A minibinder series against a bacterial PIN domain protein

The starting design is a 75-residue minibinder that lays a β-sheet against its target, a bacterial PIN domain-containing protein. Every structure and outcome here is a computed view of the interface, not a laboratory result.

Target sequence: MKVLLDTHTFLWWIAEDPLLSTGVRELLSDPQTEGFISLASVWEMAIKVSLGKLRVSAPLEKFVPEQLSLNNFQILSIDFRHISRLPSLPFHHRDLFDRLLVTQCLEENMPILSRDPVFGQYGTRQIW

Starting design: DTEPIQVLIIVFDPARNAYLHASVDYEKDRRTGELVEVGFHFALRPNGRLRRSSPVEDPALRAELRREARRFIRQ

In silico complex, binder last:
């Protein structure tokens, strides 16, 4: 099953954070699960690092690829069709990164692993 | 009125043949700049795989990781 992790879910997984739900932890531990991380999430991480809201123990250009490899996660690139779908999204919240993740979920027909209930408002399949 | 800050320390420890995973969470008071630690956990992941493992009880390592997290906040 192909799934998209939101940014918090990715960070909680690699940190082994107890805030990650048991259901998501079990799903991501299953070798048949194909986990995807959007470039939008990597971009959000880069901004958080530059603002001092996130610190990681290596430069991001080393940290992100290493974590993708160690966890067998794949990058979900941002396509023009993801961006071009943004204007038709209802404005249920203001987070620009999350809105792009929504379009990616809808275009790629992927459920999203997220605790934020706002994803359900967009008609995405949300798992937590 | 606070702002969350997360510090992730993930390093390979050759002596243990394991990755050391640590996360220290802070809340920063936006008005005063004061930091309050609101979460800390760490664990070992043997053989280089990021499988869940039990938390490690090592007070000296915990203290060292807390000091390293404080240094990373100044980046």
């Amino acid at each position: 099953m192909k799934v998209l992790l939101d940014t918090h879910t990715f960070l909680w997984w690699i940190a082994e954070d107890p805030l990650l739900s048991t259901g998501v932890r079990e799903l991501l531990s299953d070798p048949q699960t194909e986990g995807f991380i959007s470039l939008a999430s990597v971009w959000e991480m880069a901004i958080k690092v530059s603002l001092g809201k996130l610190r990681v123990s290596a430069p991001l250009e080393k940290f992100v690829p290493e974590q993708l490899s160690l966890n067998n996660f794949q990058i979900l690139s941002i396509d023009f069709r993801h961006i071009s779908r943004l204007p038709s999204l209802p404005f249920h919240h203001r987070d620009l990164f999350d809105r792009l993740l929504v379009t990616q979920c809808l275009e790629e027909n992927m459920p999203i692993l997220s605790r934020d209930p706002v994803f359900g408002q967009y008609g995405t399949r949300q798992i937590w | 009125d606070t702002e969350p800050i997360q510090v992730l320390i993930i390093v390979f420890d050759p002596a243990r043949n394991a990755y050391l995973h640590a996360s220290v969470d802070y809340e920063k008071d936006r008005r005063t700049g004061e930091l309050v630690e609101v979460g800390f956990h760490f664990a070992l992941r043997p053989n280089g795989r990021l499988r869940r493992s039990s938390p490690v009880e090592d007070p000296a390592l915990r203290a060292e990781l807390r000091r390293e997290a404080r240094r990373f906040i100044r980046q």

The binder's first strand pairs with an exposed strand of the target, Gln6 and Leu8 making backbone hydrogen bonds to target Lys53, Arg55 and Ser57. Along that binder strand, Val7 rests on target Arg55, Leu8 on target Ala15 and Val56, Ile9 on target Ser57, and Ile10 on target Phe63 and Gln67. From the next two strands, binder His21, His41 and Arg45 reach the target stretch from Ile14 to Pro18, while Phe72 of the binder's helix lies against target Arg55 and Ser57.

All edits are to the binder. Each mutant is made from, and compared with, the working design, meaning the best so far.

1. Taken alone, p.Leu8Gln may well bind less tightly than the starting design, according to the prediction. Leu8 sits in the middle of the paired strand, against target Ala15 and Val56, and with glutamine there the binder cannot be placed reliably. A polar amide probably suits this nonpolar patch poorly. Leucine stays.

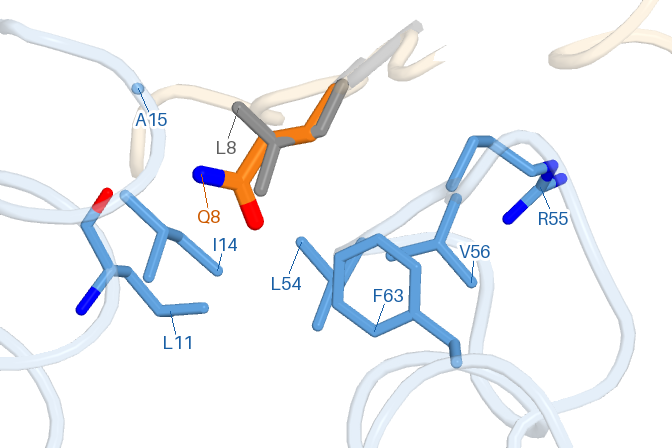
p.Leu8Gln laid onto the earlier pose near target Ala15, Val56 and Phe63, with the old side chain gray, the new one orange and target residues blue. Each close-up shows one of several predicted models, with close polar atoms joined by dashes; the discussion ignores those that don't recur across predictions.

2. Following p.Ile73Phe, the target is predicted to be bound worse than by the working design. Ile73, on the binder's helix, only grazes target Arg55, yet the mutant has no dependable binding geometry. So marginal a contact does not explain the loss, and the edit is dropped.

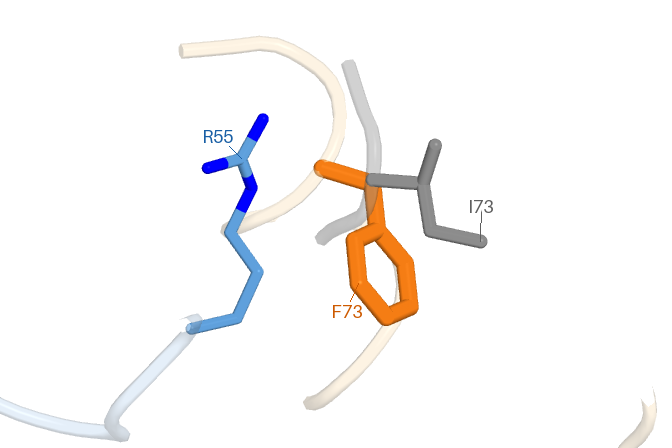
p.Ile73Phe beside target Arg55.

3. The predicted effect of p.Ile10Ser is to strengthen binding greatly. Serine keeps this first-strand position's backbone hydrogen bond to target Ser57 and its contact with target Phe63, and it hydrogen-bonds to target Gln67, which isoleucine merely leaned on. A small hydroxyl seems the better partner for that amide. Elsewhere, binder Arg45 reaches target Leu70 and binder Arg52 engages target Trp13, while binder Glu3 leaves target Lys53. This mutant becomes the working design.

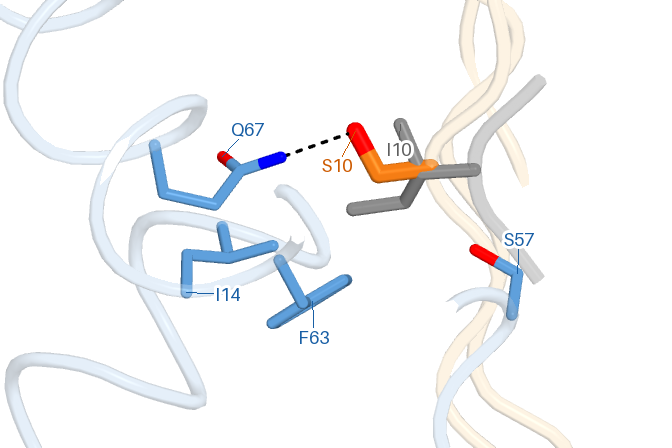
p.Ile10Ser among target Ile14, Ser57, Phe63 and Gln67.

4. On its own, p.Phe72Leu is expected to bind more tightly than the working design. From the helix, leucine makes the same backbone hydrogen bond to target Arg55 and the same contact with target Ser57 as phenylalanine. The smaller side chain may fit more easily, but the contacts show no cause. The edit is carried forward.

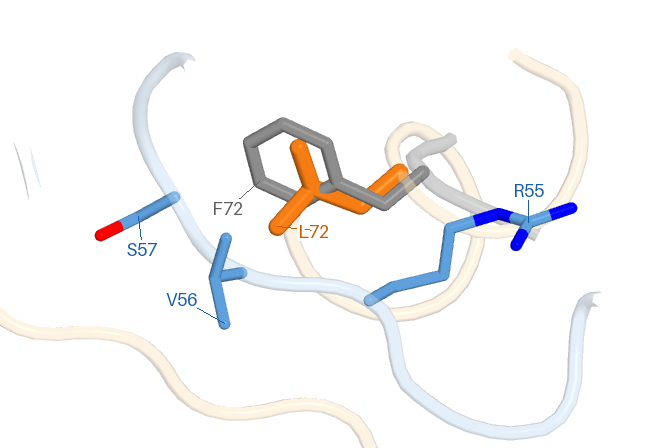
p.Phe72Leu with target Arg55, Val56 and Ser57.

5. Following p.Ile73Ala, the target is predicted to be bound about as well as before. A glancing contact with target Arg55 becomes a backbone hydrogen bond, while binder Arg52 loses its packing and salt bridge with target Glu16. The isoleucine side chain appears to contribute little. The working design is unchanged.

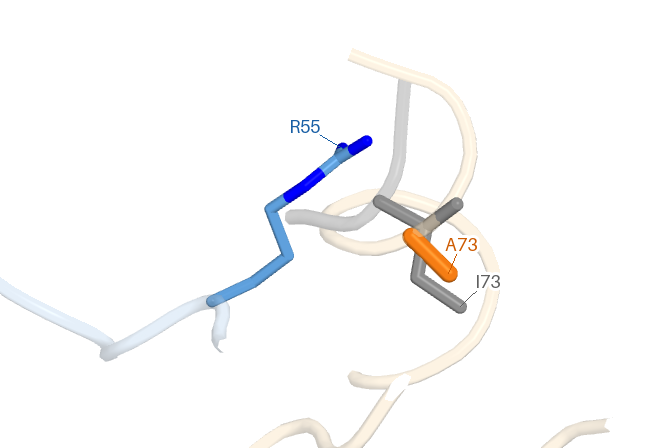
p.Ile73Ala beside target Arg55.

6. What p.Arg74Ala does to computed binding is leave it much as it is. Neither arginine nor alanine at this helix position keeps a lasting contact with the target, which probably explains why the charge can go. The edit is not retained.

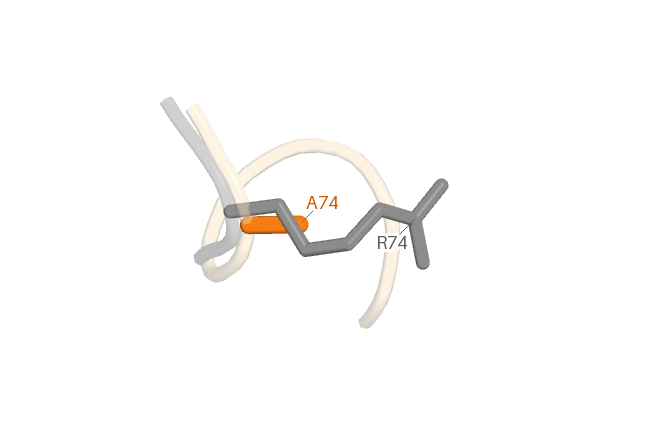
p.Arg74Ala, with no target residue near enough to draw.

7. Taken together, p.Ile5Arg/p.His41Tyr/p.Leu72Phe is predicted to bind far less tightly than the working design. Before the edits, binder Ile5 touches target Lys53, binder His41 lies on target Asp17 and Pro18, and binder Leu72 meets target Arg55 and Ser57. Afterwards no trustworthy complex emerges. Arginine beside a lysine may be repelled, and Phe72 undoes an earlier gain, but the loss cannot be apportioned. All three are discarded.

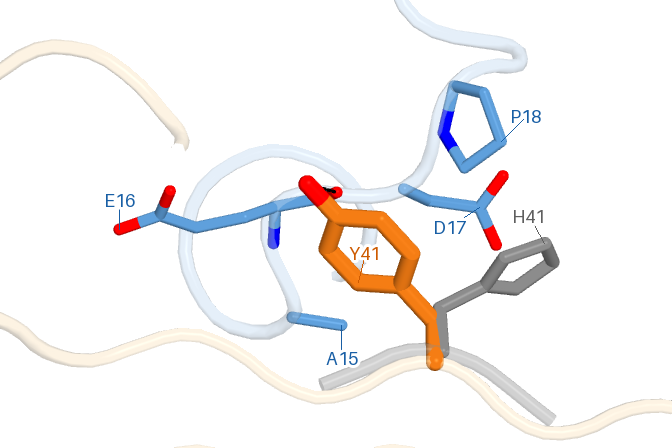
p.His41Tyr with target Ala15, Glu16, Asp17 and Pro18.

8. After p.Ile73Met, the target is expected to be held about as well as by the working design. Methionine lies against target Arg55 and makes a backbone hydrogen bond to it, where isoleucine hardly reaches. The added contact brings no evident advantage, so the edit is left out.

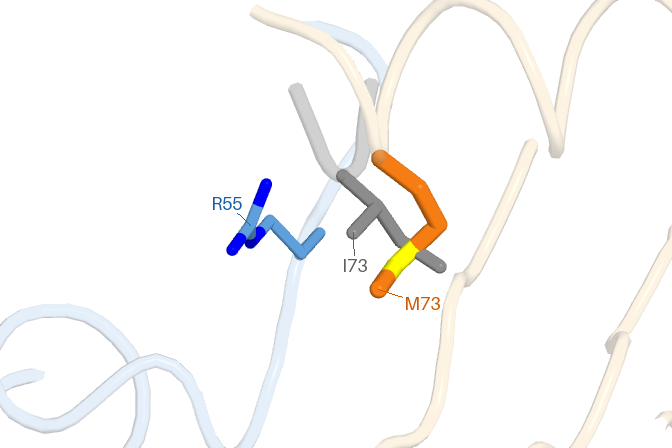
p.Ile73Met beside target Arg55.

9. The modelled effect of p.Val7Gln is to weaken binding. Both side chains rest on target Arg55, but binder Leu72 loses its hold on target Arg55 and Ser57, binder Ser10 parts from target Phe63, and binder Arg52 nears the like charge of target Arg25. Valine, being β-branched and nonpolar, may steady the paired strand and its surroundings. It stays.

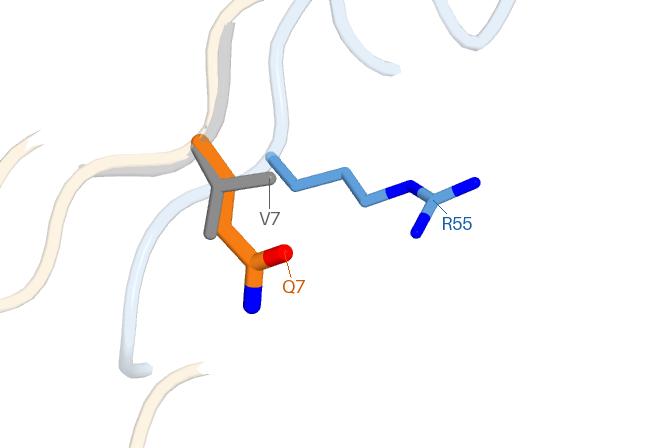
p.Val7Gln against target Arg55.

10. As a set, p.His21Lys/p.His41Tyr/p.Ile73Lys is computed to bind far less tightly. In the working design, second-strand His21 hydrogen-bonds to the backbone of target Ile14, His41 covers target Asp17 and Pro18, and Ile73 brushes target Arg55. The mutant's placement is too uncertain to read new contacts from. It shares Tyr41 with mutant 7, which casts suspicion on that residue without isolating it. None of the edits is kept.

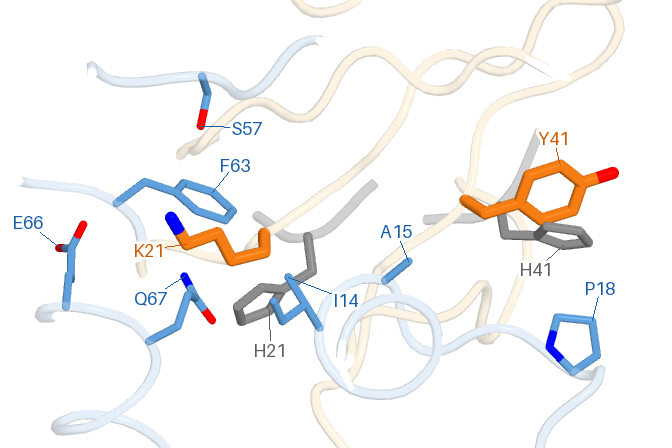
p.His21Lys/p.His41Tyr laid onto the earlier pose, with target Ile14, Ala15, Pro18, Phe63 and Gln67.

11. Following p.Arg52Met, the target is predicted to be bound about equally well. The binder's loop arginine hydrogen-bonds to the backbone of target Trp13, touches target Ile14 and forms a salt bridge with target Glu16, whereas methionine makes no persistent contact. Such polar contacts may barely repay the cost of shedding water and ordering a long side chain. The working design stands.

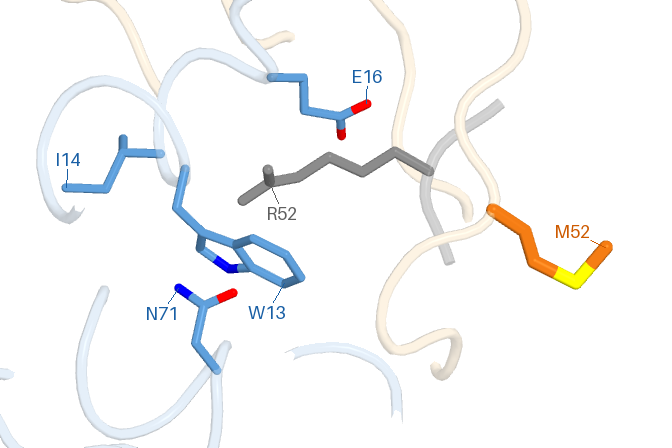
p.Arg52Met near target Trp13, Ile14, Glu16 and Asn71.

12. What p.His21Asn/p.Leu50Pro/p.Ile73Ala does to predicted binding is strengthen it. Binder Asn21 trades histidine's bond to the backbone of target Ile14 for contact with target Ala15 and a hydrogen bond to target Glu16. Binder Ser53 also bonds to that glutamate as binder Arg52 releases it. Loop position 50 loses a faint touch on target Ser29, and position 73 still only skims target Arg55. Neutral donors around the carboxylate plausibly help, and proline may stiffen the loop, but no single edit can be credited. All three are carried forward.

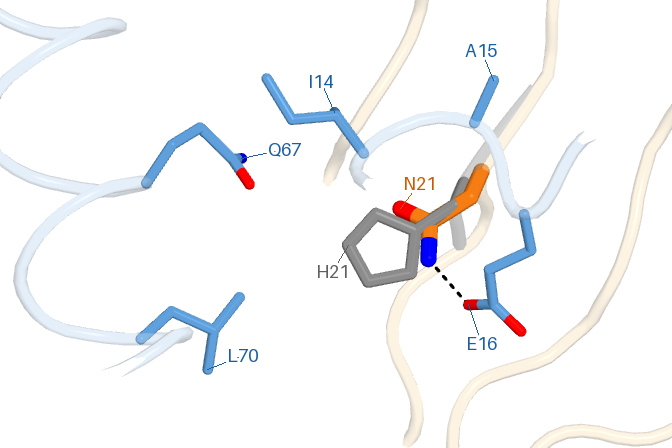
p.His21Asn with target Ile14, Ala15, Glu16, Gln67 and Leu70.

13. Taken together, p.Ser10Ile/p.Ala43Glu/p.Ser53Leu is expected to bind far less tightly. Binder Ile10 presses on target Ile14, Phe63 and Gln67 but cannot make serine's side-chain hydrogen bond. Third-strand Glu43 puts an acid where alanine touched target Glu16, which also loses its hydrogen bonds from binder positions 21 and 53. Binder Leu8 shifts from target Ile14 and Ala15 to target Leu54. Any of these changes could contribute, and the mutant is set aside.

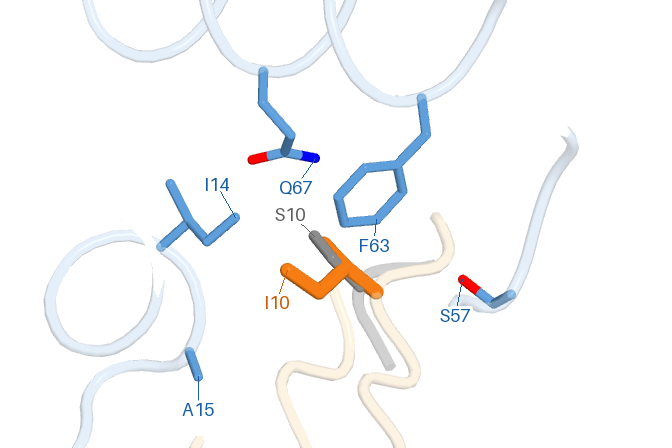
p.Ser10Ile among target Ile14, Ala15, Ser57, Phe63 and Gln67.

14. Following p.Phe42Ala, the target is predicted to be bound better than by the working design. Neither residue at this third-strand position has a sustained contact with the target, so the contacts do not explain the gain. An indirect effect through the binder's own packing is possible. The edit joins the working design.

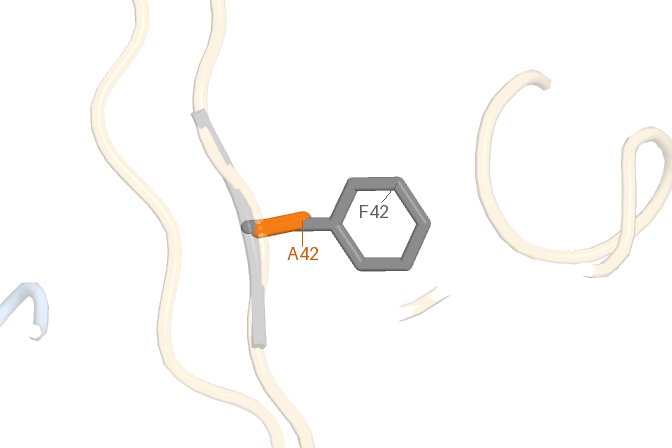
p.Phe42Ala, with no target residue near enough to draw.

15. The computed effect of p.Ser10Ile/p.His41Lys/p.Gln75Arg is to weaken binding greatly. Position 10 again loses its hydrogen bond to target Gln67, and binder Leu8 withdraws from target Ile14, Ala15 and Phe63. Binder Lys41 gives up histidine's contacts with target Ala15 for a salt bridge to target Asp17. Terminal Arg75 gains a backbone hydrogen bond to target Arg55, and binder Arg45 pairs with target Glu16. The new charge pairs apparently cannot make up for a disturbed central strand, though the edits are not separated. None is kept.

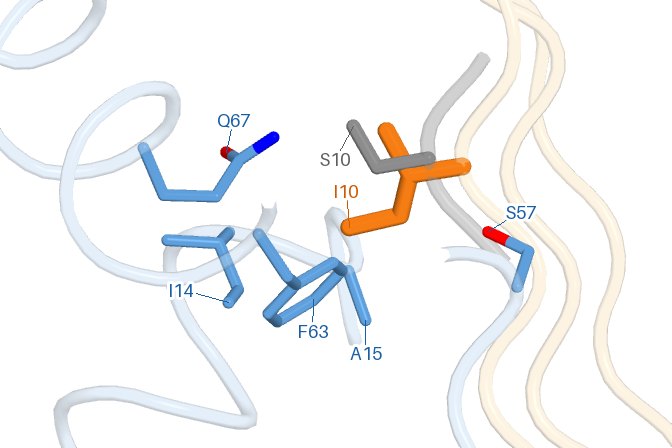
p.Ser10Ile with target Ile14, Ala15, Ser57, Phe63 and Gln67.

16. Taken alone, p.Val7His is predicted to bind far less tightly. Histidine still lies on target Arg55, but binder Asn21 moves from target Ala15 and Glu16 to the backbone of target Ile14, binder Leu8 loses target Leu11, and binder Asp25 approaches the like-charged target Asp17. As with glutamine, a larger polar residue here seems to unsettle contacts elsewhere. Valine remains.

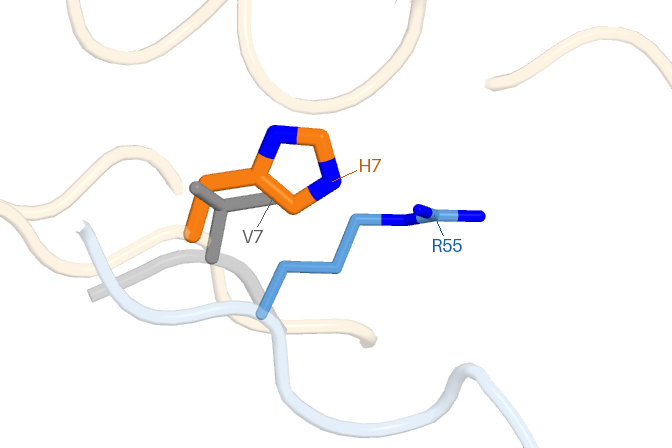
p.Val7His against target Arg55.

17. After p.Asn21Trp, the target is expected to be bound far worse. Tryptophan rests on target Ile14 and Ala15 but lacks asparagine's hydrogen bond to target Glu16. Binder Leu8 loses target Leu11, Ile14 and Ala15 while gaining target Leu54, and binder Ser10 and Tyr19 now meet target Glu66. The bulky ring probably pushes the sheet out of its seat. The edit is dropped.

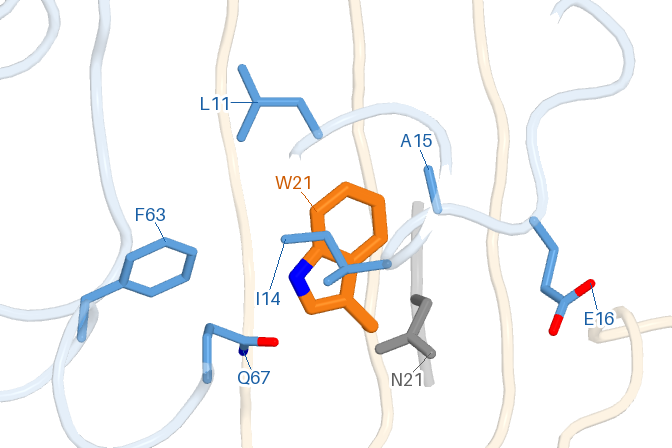
p.Asn21Trp among target Leu11, Ile14, Ala15, Glu16, Phe63 and Gln67.

18. What p.Gln6Glu does to modelled binding is leave it about the same. Contact with target Leu54 goes, but the backbone hydrogen bonds to target Lys53 and Arg55 persist, suggesting that this position works mainly through its main chain. The working design keeps glutamine.

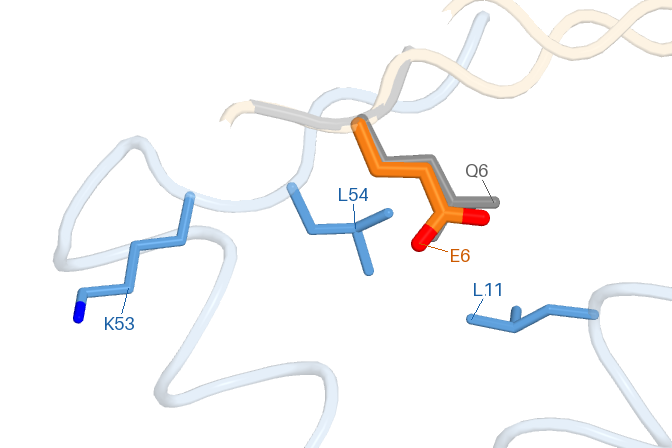
p.Gln6Glu near target Leu11, Lys53 and Leu54.

19. By itself, p.Ile9Asn is predicted to bind far less tightly. Asparagine still touches target Ser57, but its binder neighbors suffer: Leu8 loses target Leu11 and Val56, and Ser10 loses target Phe63. New bonds from binder Glu3 to target His8 and Lys48 do not compensate. Asparagine favors strand geometry much less than isoleucine and may loosen the paired segment. Isoleucine stays.

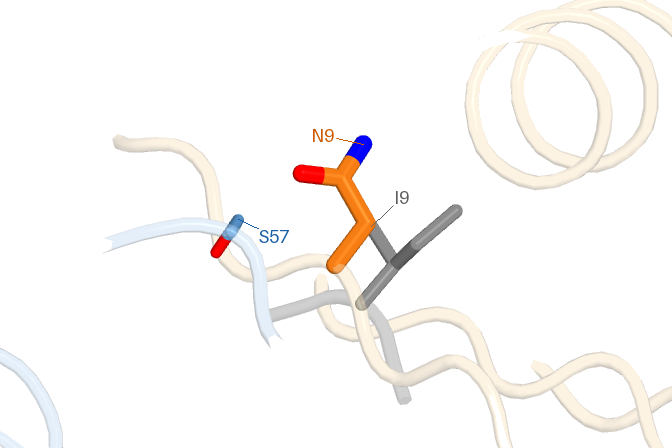
p.Ile9Asn beside target Ser57.

The best design of the series is mutant 14, which differs from the start by p.Ile10Ser/p.His21Asn/p.Phe42Ala/p.Leu50Pro/p.Phe72Leu/p.Ile73Ala. It is predicted to bind far better than the starting design, and its interface is modelled with confidence.

Final design: DTEPIQVLISVFDPARNAYLNASVDYEKDRRTGELVEVGFHAALRPNGRPRRSSPVEDPALRAELRREARRLARQ

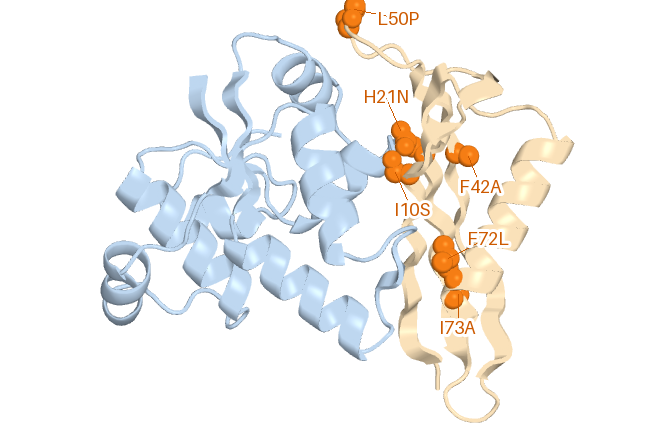
The whole final complex, with the target pale blue, the binder pale orange and the side chains that differ from the start as orange spheres.

Against this target, the predictions favor a binder strand that pairs with target Lys53 to Ser57. Its center is binder Leu8, whose nonpolar side chain sits among target Leu11, Ile14, Ala15, Val56 and Phe63. On either side, positions 7 and 9 do best with β-branched nonpolar residues, and position 10 with a small serine that hydrogen-bonds to target Gln67.

Around that strand, leucine is preferred to phenylalanine at binder position 72, and alanine to phenylalanine at 42. The best design surrounds target Glu16 with binder Asn21, Ala43, Arg51 and Ser53, keeps binder His41 on target Ala15, Asp17 and Pro18, and meets target Leu70 with binder Tyr19, Arg45 and Arg49, although most of these are not tested singly. Binder positions 6, 52 and 74 tolerate the replacements tried, and 73 accepts alanine or methionine.

The predictions disfavor polar residues at binder positions 7 to 9, isoleucine at 10, tryptophan at 21 and phenylalanine at 73. They also count against any trade that gains peripheral salt bridges while loosening the packing around binder Leu8.